This target is the GP-PDE domain-containing protein from Bacillaceae, and the binder is a two-helix minibinder.

Target sequence: MTYIFAHRGSSKDCPENTMAAFKKAFEDGADGIELDVQLSKDGVPVIIHDEKLDRTTNTKGNVADFTYEELTKIDAGSWFSKKFGSEHVPSLQMFLEWIAPLPILLNIELKNNVIEYSGLEDKTLQLLHQYGMEKRTVISSFNHYSLVKIRKMNPYIETAPLYSSGIFEPWEYVRAVCSQSAHPNYKSLHPYILEGFKRHNIPIRPYTVNSQKWMAYLFEWGIEAIITDYPIIARNVRNGDGPAPKGRFLQKWW

Starting binder sequence: MTDEEIRERMKRLEAEYEEAQREYFRATSPDSGASPAEKRAAFERAARVFKEMVDLRNEARRR

Here is the predicted structure of the unmutated complex.
């Protein structure tokens, strides 16, 4: 069975990376939640995608320039819809307290490829340990050095390199960065690459799979998961309500 | 346990998890008519099967 991870929560129905979006993802029957983690000025892990507050809040500025207390007062929902005006930037701790008793998987993306957040890896691992979430969490990042660092700190936590471009023999690269799985851009997944990951027994969770044709195709391969903005549509396609996979869809490349 | 036995056990757990998850969301639907006890029983089943799946995945990866 291919798992369905809700990208930043149920981000088409609720404001991304908010408690509302995460609760909705669970209600929609997502098998996992994907979210983005950064640090506040005072070193608190917070859940937000962009390094700046501008796109998803009523405030401008860099996340790293605000204390967590200041972030809790910022409206993170009204940009999406007025009915979410009570949503704020969540802490990772707040999220983990909510998710820990629930039967759902977690993918944490560390947003440390543009801004180096000293202590982000350690604080994330400490919180995962505190809430007993280590065994059902995968940590991903575009900063692959950070994944190597995490594996040295905790050799039992699953890590996965995020990448956008095609990589030559990406199963060798996953091993080189001490990881167990990969989070490729779905457009890089030609049949040769899918076969290689399967042959090398490396699970993949491609992002961001929003096309029903791509969902049906990847479900046919039996990959580990998809990361999607549409968990309900994905669940319907997995149950046989989606379009049949088409043989010409990727075969023109190979 | 062999790789085939692990794979077969995972298949059975995944099927049971999917069924338990469906029952839970059916029971929590506004129009379901399910009792609080039925909702709790459905949740506890989903949580138990999920934990077994996670434990088996982690055991398989250590090998």
């Amino acid at each position: 069975m291919t798992y369905i991870f809700a990208h930043r929560g149920s981000s088409k129905d609720c404001p991304e990376n908010t408690m509302a979006a995460f609760k909705k993802a669970f209600e929609d029957g997502a098998d996992g939640i994907e979210l983005d983690v950064q640090l506040s000025k005072d070193g608190v892990p917070v859940i937000i995608h962009d390094e700046k507050l501008d796109r998803t809040t009523n405030t401008k500025g860099n996340v790293a320039d605000f204390t967590y207390e200041e972030l809790t007062k910022i409206d993170a929902g009204s940009w999406f819809s007025k009915k979410f005006g009570s949503e704020h930037v969540p802490s990772l701790q707040m999220f983990l307290e909510w998710i820990a008793p629930l039967p759902i998987l977690l993918n944490i993306e560390l947003k440390n490829n543009v801004i180096e957040y000293s202590g982000l890896e350690d604080k994330t691992l400490q919180l995962l340990h505190q809430y007993g979430m280590e065994k059902r969490t995968v940590i991903s990042s575009f900063n692959h050095y950070s994944l190597v660092k995490i594996r040295k700190m905790n050799p039992y936590i699953e890590t996965a390199p995020l990448y956008s471009s095609g990589i030559f023999e990406p199963w060798e690269y996953v091993r080189a960065v001490c990881s167990q799985s990969a989070h490729p851009n779905y457009k890089s997944l030609h049949p040769y690459i899918l076969e290689g990951f399967k042959r090398h027994n490396i699970p993949i969770r491609p992002y961001t799979v929003n096309s029903q044709k791509w969902m049906a195709y990847l479900f046919e391969w039996g990959i580990e998961a998809i990361i999607t903005d549409y968990p309900i549509i994905a669940r319907n396609v997995r149950n046989g309500d989606g379009p049949a996979p088409k043989g010409r869809f990727l075969q023109k490349w190979w | 346990m062999t790789d085939e036995e692990i794979r077969e056990r995972m298949k059975r757990l995944e099927a049971e998890y999917e069924e338990a998850q469906r029952e839970y969301f059916r029971a929590t639907s506004p129009d379901s008519g399910a009792s609080p006890a039925e909702k709790r029983a459905a949740f506890e089943r989903a949580a138990r099967v999920f934990k077994e799946m996670v434990d088996l995945r982690n055991e398989a990866r250590r090998r």

The structures here are modelled, and each effect is calculated from how the modelled interface rates; no experiment has measured any of them.

Take the starting design as the first reference. What happens if one candidate carries three substitutions, E14D and F25M on helix 1 and N58E on helix 2? Together they are predicted to diminish binding, so the reference stays. In the reference, E14 hydrogen-bonds to target Y3 and to the backbone of M1, F25 lies against F26, E27 and G29, and the N58 side chain hydrogen-bonds to the backbone of K135. The model places none of the three new side chains reliably. A plausible reason is that methionine gives up the aromatic ring at 25, but the trio cannot be separated.

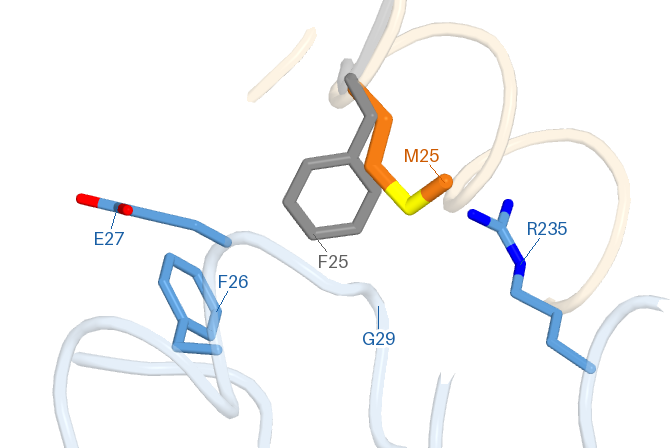
F25M modelled on the earlier design's pose, with the old side chain in gray, the new one in orange and target residues F26, E27, G29 and R235 in blue. These views use one predicted model apiece and draw its polar contacts as dashes; the description keeps to bonds found in a majority of the models.

Now consider E18Y on helix 1 with A47V and F50V on helix 2. How does this candidate fare? It is computed to be strongly unfavorable, and the reference is kept. Before the change, E18 rests on target M1, A47 makes only slight contact with P103, and F50 covers P103, I104, L105 and R136. None of the replacements has a dependable modelled position. Valine is much smaller than phenylalanine, so lost coverage at 50 may contribute, though this candidate alone cannot show which substitution matters.

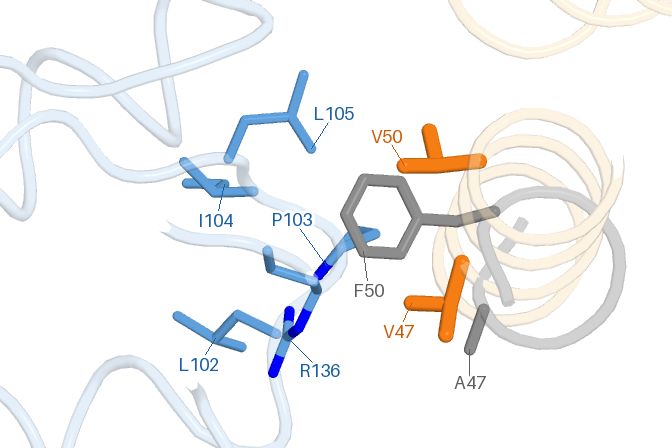
F50V and A47V beside target residues L102, P103, I104, L105 and R136.

Can we ask about position 50 by itself? Let F50I be the only substitution. Predicted affinity decreases sharply, and the reference does not change. The phenylalanine sits mid-helix 2 against P103, I104, L105 and R136; the isoleucine cannot be placed with confidence. Isoleucine is also greasy, so hydrophobicity alone does not seem to be enough. The likely loss is the size and flatness of the aromatic ring.

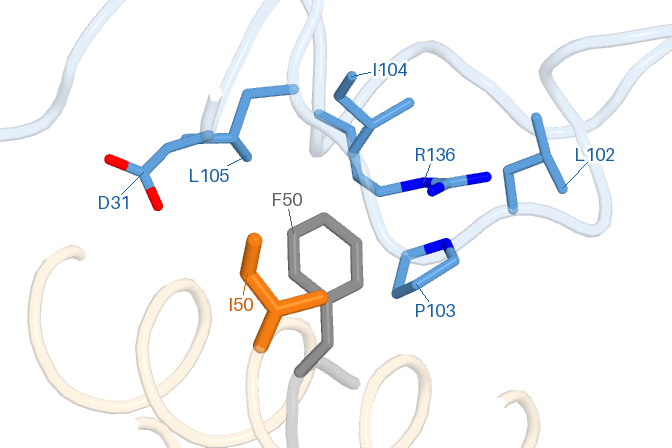
F50I at the target surface formed by D31, L102, P103, I104, L105 and R136.

And if the side chain at 50 is polar instead, as in F50Q? This single substitution is predicted to be severely damaging, and F50 remains in the reference. The same four target residues lose their phenylalanine partner, and the glutamine has no settled position in the model. Three of those residues, P103, I104 and L105, are nonpolar, so an uncharged but polar amide is probably a poor match for them.

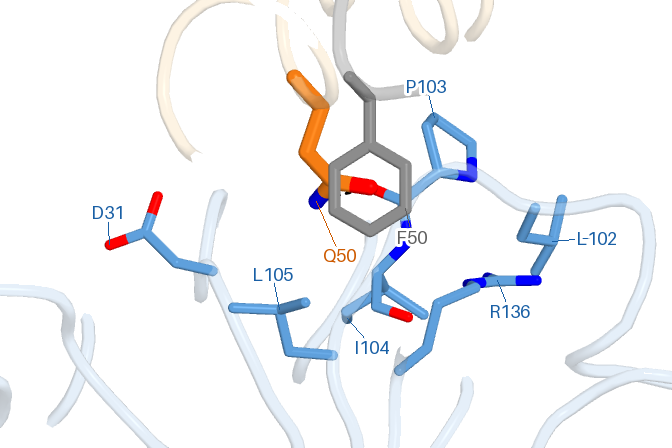
F50Q facing target residues D31, L102, P103, I104, L105 and R136.

Let us move along helix 2 to D55. What does D55S do? It is predicted to diminish binding, by a plain margin, and is not carried forward. The reference contact looks minor: D55 only just reaches target K135. The serine's placement is uncertain. Still, aspartate is negative and lysine positive, so removing the charge may cost some attraction even where contact is slight.

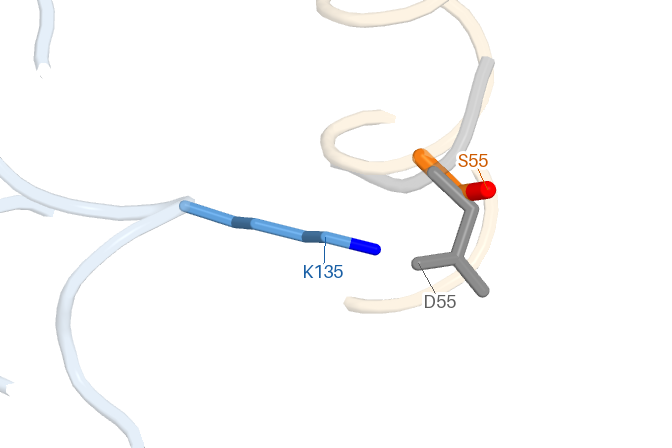
D55S next to target residue K135.

What of R57, also on helix 2, when the substitution is R57Y? Predicted affinity falls by a large margin, and the arginine stays. R57 does two jobs in the reference: it lies against target Y3 and forms a salt bridge with E224. Tyrosine could offer an aromatic surface, but it carries no positive charge to pair with E224, which is the likeliest cost. Its modelled position is not reliable enough to say more.

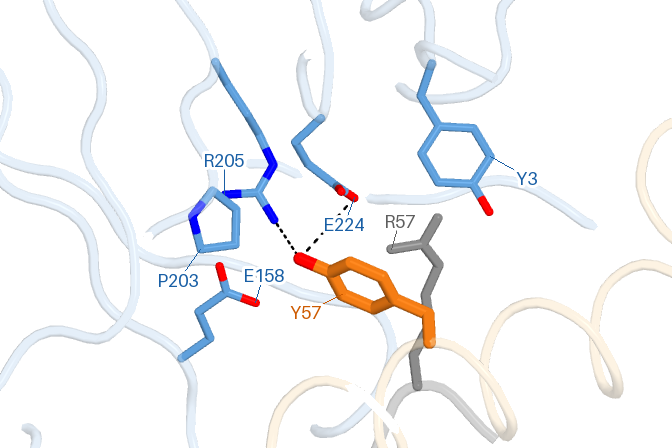
R57Y among target residues Y3, E158, P203, R205 and E224.

Back to 55: would an amide of nearly the same size serve there, as in D55N? The candidate is computed to be unfavorable, again plainly rather than drastically, and the reference holds. Asparagine is close to aspartate in shape but neutral, and the model gives it no firm placement. With serine and asparagine both falling short, the negative charge near K135 is the simplest shared explanation.

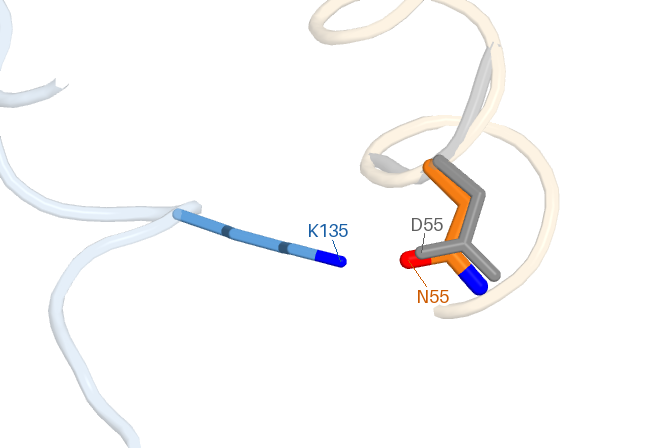
D55N next to target residue K135.

Suppose three positions change at once: R22K on helix 1, with F43Y and F50H on helix 2. What is the result? Binding is predicted to drop heavily, and none of the three is kept. In the reference, R22 has only a glancing contact with target R235 and N239, F43 lies on L102 and P103, and F50 covers its usual patch. All three new side chains are poorly resolved. Histidine is smaller and more polar than phenylalanine, which may hurt at 50, but the effects of R22K and F43Y remain hidden within the group.

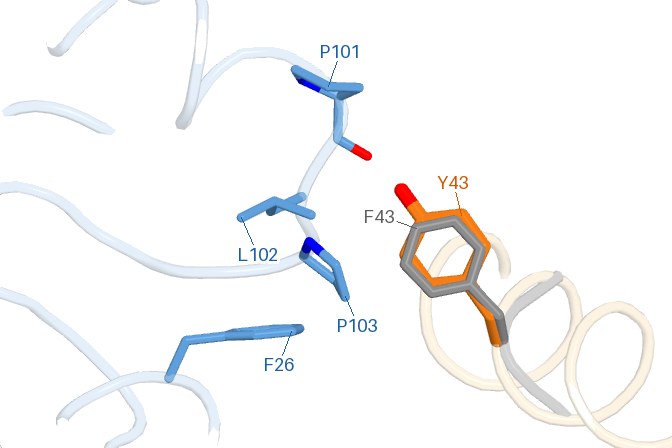
F43Y modelled on the earlier design's pose, near target residues F26, P101, L102 and P103.

What about E18 on helix 1, changed alone to glutamine, E18Q? This substitution is predicted to boost binding, and the candidate becomes the new reference. At the site itself little differs: both glutamate and glutamine rest on target M1. Elsewhere, D55 now forms a salt bridge with K135, R61 no longer sits close to the like-charged R205, and F25 loses its contact with G29. The substitution removes a negative charge, but the local contacts do not explain why that helps.

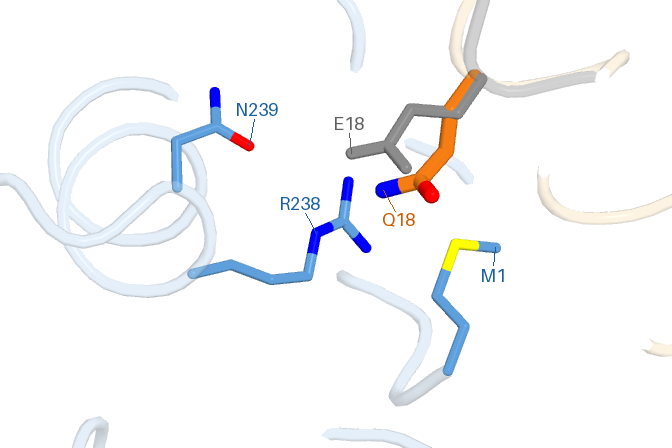
E18Q near target residues M1, R238 and N239.

With Q18 in place, how does a candidate with E14A, F50W and R61K compare? It is predicted to be markedly damaging, and the reference keeps its residues. E14 loses a side chain able to hydrogen-bond to Y3 and the M1 backbone. R61, which pairs with target E158, becomes a lysine of the same charge. Tryptophan is aromatic but larger than phenylalanine, so it may not fit where F50 does. No new position is modelled confidently, and the blame cannot be divided.

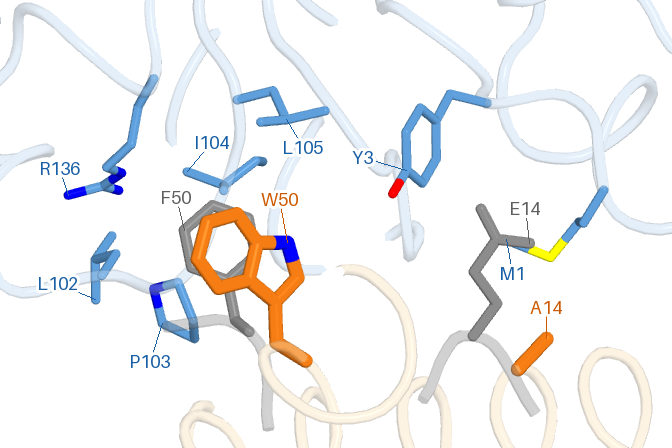
F50W and E14A near target residues M1, Y3, L102, P103, I104, L105 and R136.

Tyrosine is nearer in size to phenylalanine. So what does F50Y do on its own? Predicted affinity decreases by a large amount, and F50 stays once more. The ring is retained, and the main addition is a hydroxyl group. A reasonable inference is that this polar group is unwelcome beside P103, I104 and L105, although the tyrosine's exact position remains unclear.

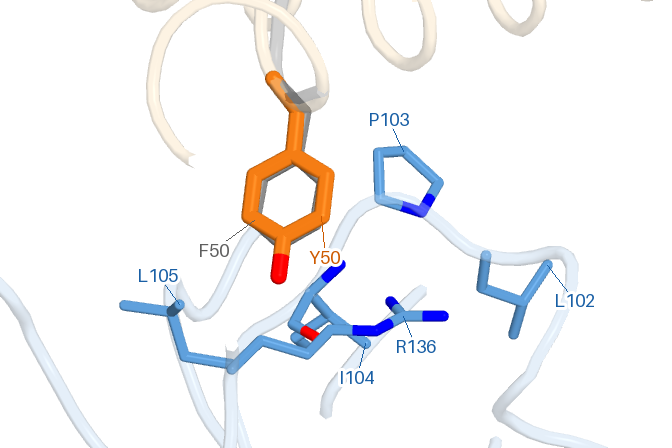
F50Y modelled on the earlier design's pose, against target residues L102, P103, I104, L105 and R136.

Next come F50L, D55S and R61P in one candidate, all on helix 2. Where does it land? It is computed to be highly unfavorable, so the reference is unchanged. F50 gives up its aromatic ring, D55 its charge and its salt bridge with K135, and R61 its charge and its salt bridge with E158. Proline also tends to disrupt helices. Any of these could contribute; the model places none of the new side chains securely and does not rank the causes.

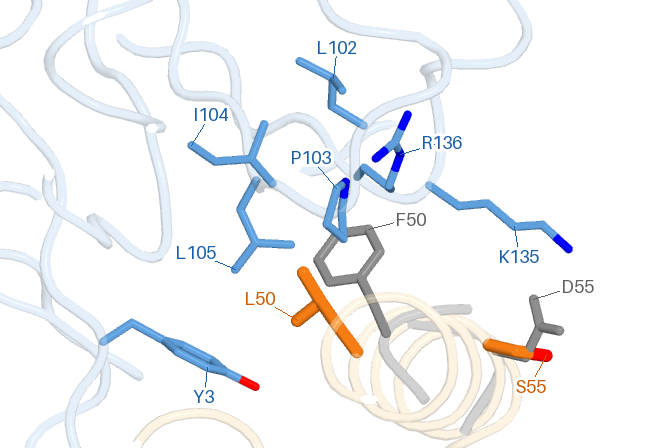
F50L and D55S near target residues Y3, L102, P103, I104, L105, K135 and R136.

Now combine Y17F on helix 1 with N58S and R62N on helix 2. Does the candidate gain or lose? Predicted affinity increases, and all three substitutions enter the reference. Y17 hydrogen-bonds to the backbone of P103, whereas F17 lies against P103 instead. S58 gives up the hydrogen bond to the K135 backbone but still touches K135. R62 has no steady target contact, while N62 rests on Y156. E14 loses its contact with M1, and R57 a salt bridge with E158. The gain at 62 may help offset these losses, but the three contributions are not separated.

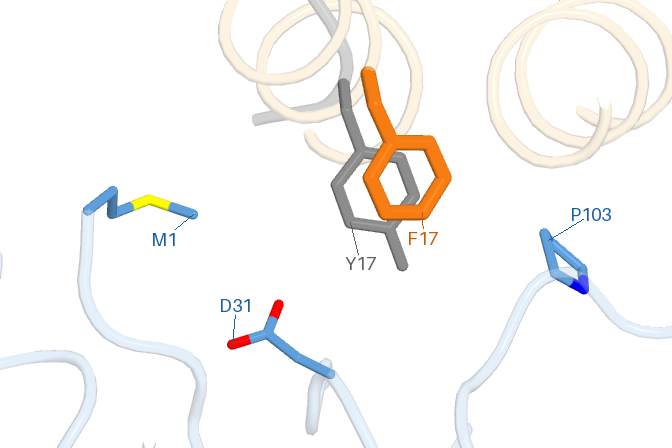
Y17F near target residues M1, D31 and P103.

What if F25, on helix 1, becomes acidic, as in F25D? The substitution is predicted to be damaging, to a plain degree, and F25 stays. The phenylalanine touches E27, D28, G29 and R235. The aspartate gains a salt bridge with R235 but loses the other contacts. Since E27 and D28 are themselves acidic, a negative side chain probably suits this spot badly, and the one new salt bridge does not make up for it.

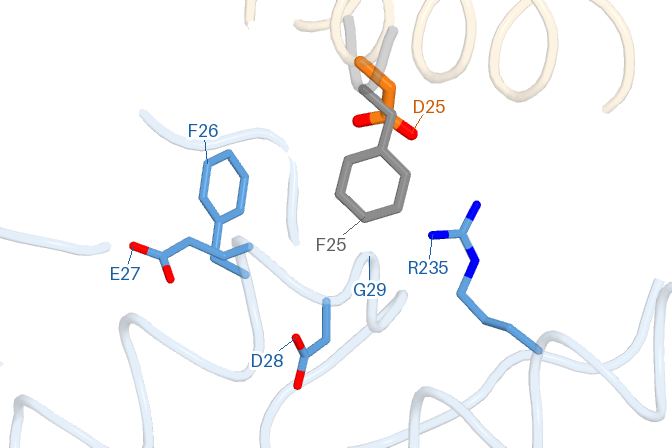
F25D near target residues F26, E27, D28, G29 and R235.

And at Q21, one helical turn earlier, what does Q21K bring? It is predicted to be advantageous, and it joins the reference. Glutamine makes only faint contact with G29, A30 and D31. The lysine side chain hydrogen-bonds to the backbone of G29 and A30, lies on G29 and forms a salt bridge with D31. Its positive charge opposite an acidic residue is the likely source of the gain.

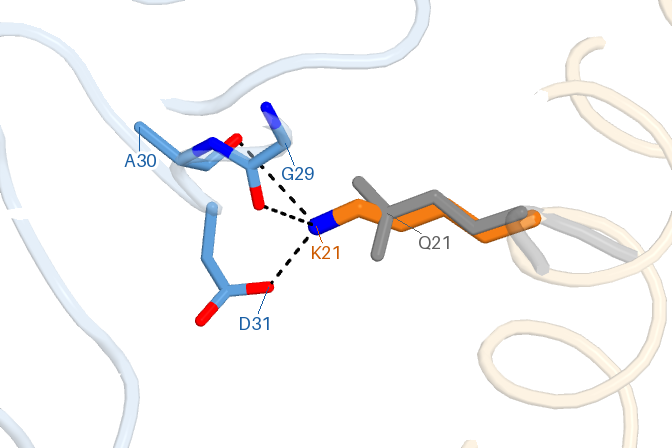
Q21K near target residues G29, A30 and D31.

That is the last candidate, and the reference it leaves is the best design overall. It carries Y17F, E18Q, Q21K, N58S and R62N, and is predicted to bind far better than the starting design.

Final binder sequence: MTDEEIRERMKRLEAEFQEAKREYFRATSPDSGASPAEKRAAFERAARVFKEMVDLRSEARNR

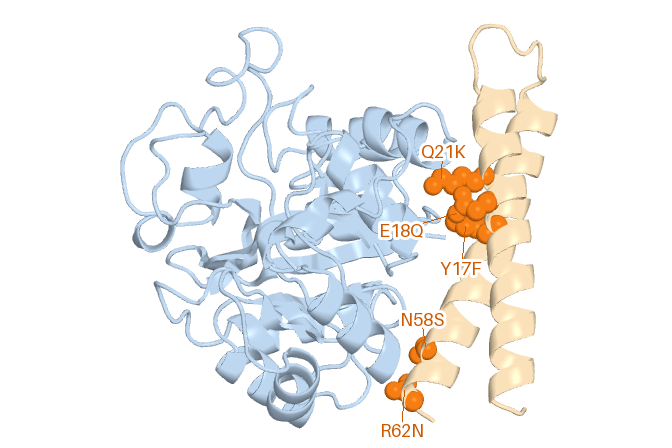
The whole final complex, with the target in pale blue, the binder in pale orange and the side chains that differ from the start as orange spheres.

So what does this target want from a binder? The predictions favor phenylalanine at 50, against P103, I104, L105 and R136. Isoleucine, glutamine and tyrosine each fail there alone, and valine, histidine, tryptophan and leucine appear only in groups that fail. Phenylalanine is also favored at 25, where aspartate does worse beside E27 and D28.

Charge should answer charge. The predictions favor lysine at 21 facing D31, arginine at 57 facing E224, and aspartate at 55 facing K135; neutral replacements at 55 and 57 do worse. R61 pairs with E158, but its replacements are tested only alongside changes at 50, so its importance is less certain. At 18, glutamine is favored over glutamate, for reasons the contacts leave open.

F17, S58 and N62 are favored as a set, with no verdict on each. What to avoid is clearest at 50, where both polar and smaller side chains are predicted to cost a great deal, and at the charged positions, where losing the charge that faces an opposite one is predicted to weaken binding.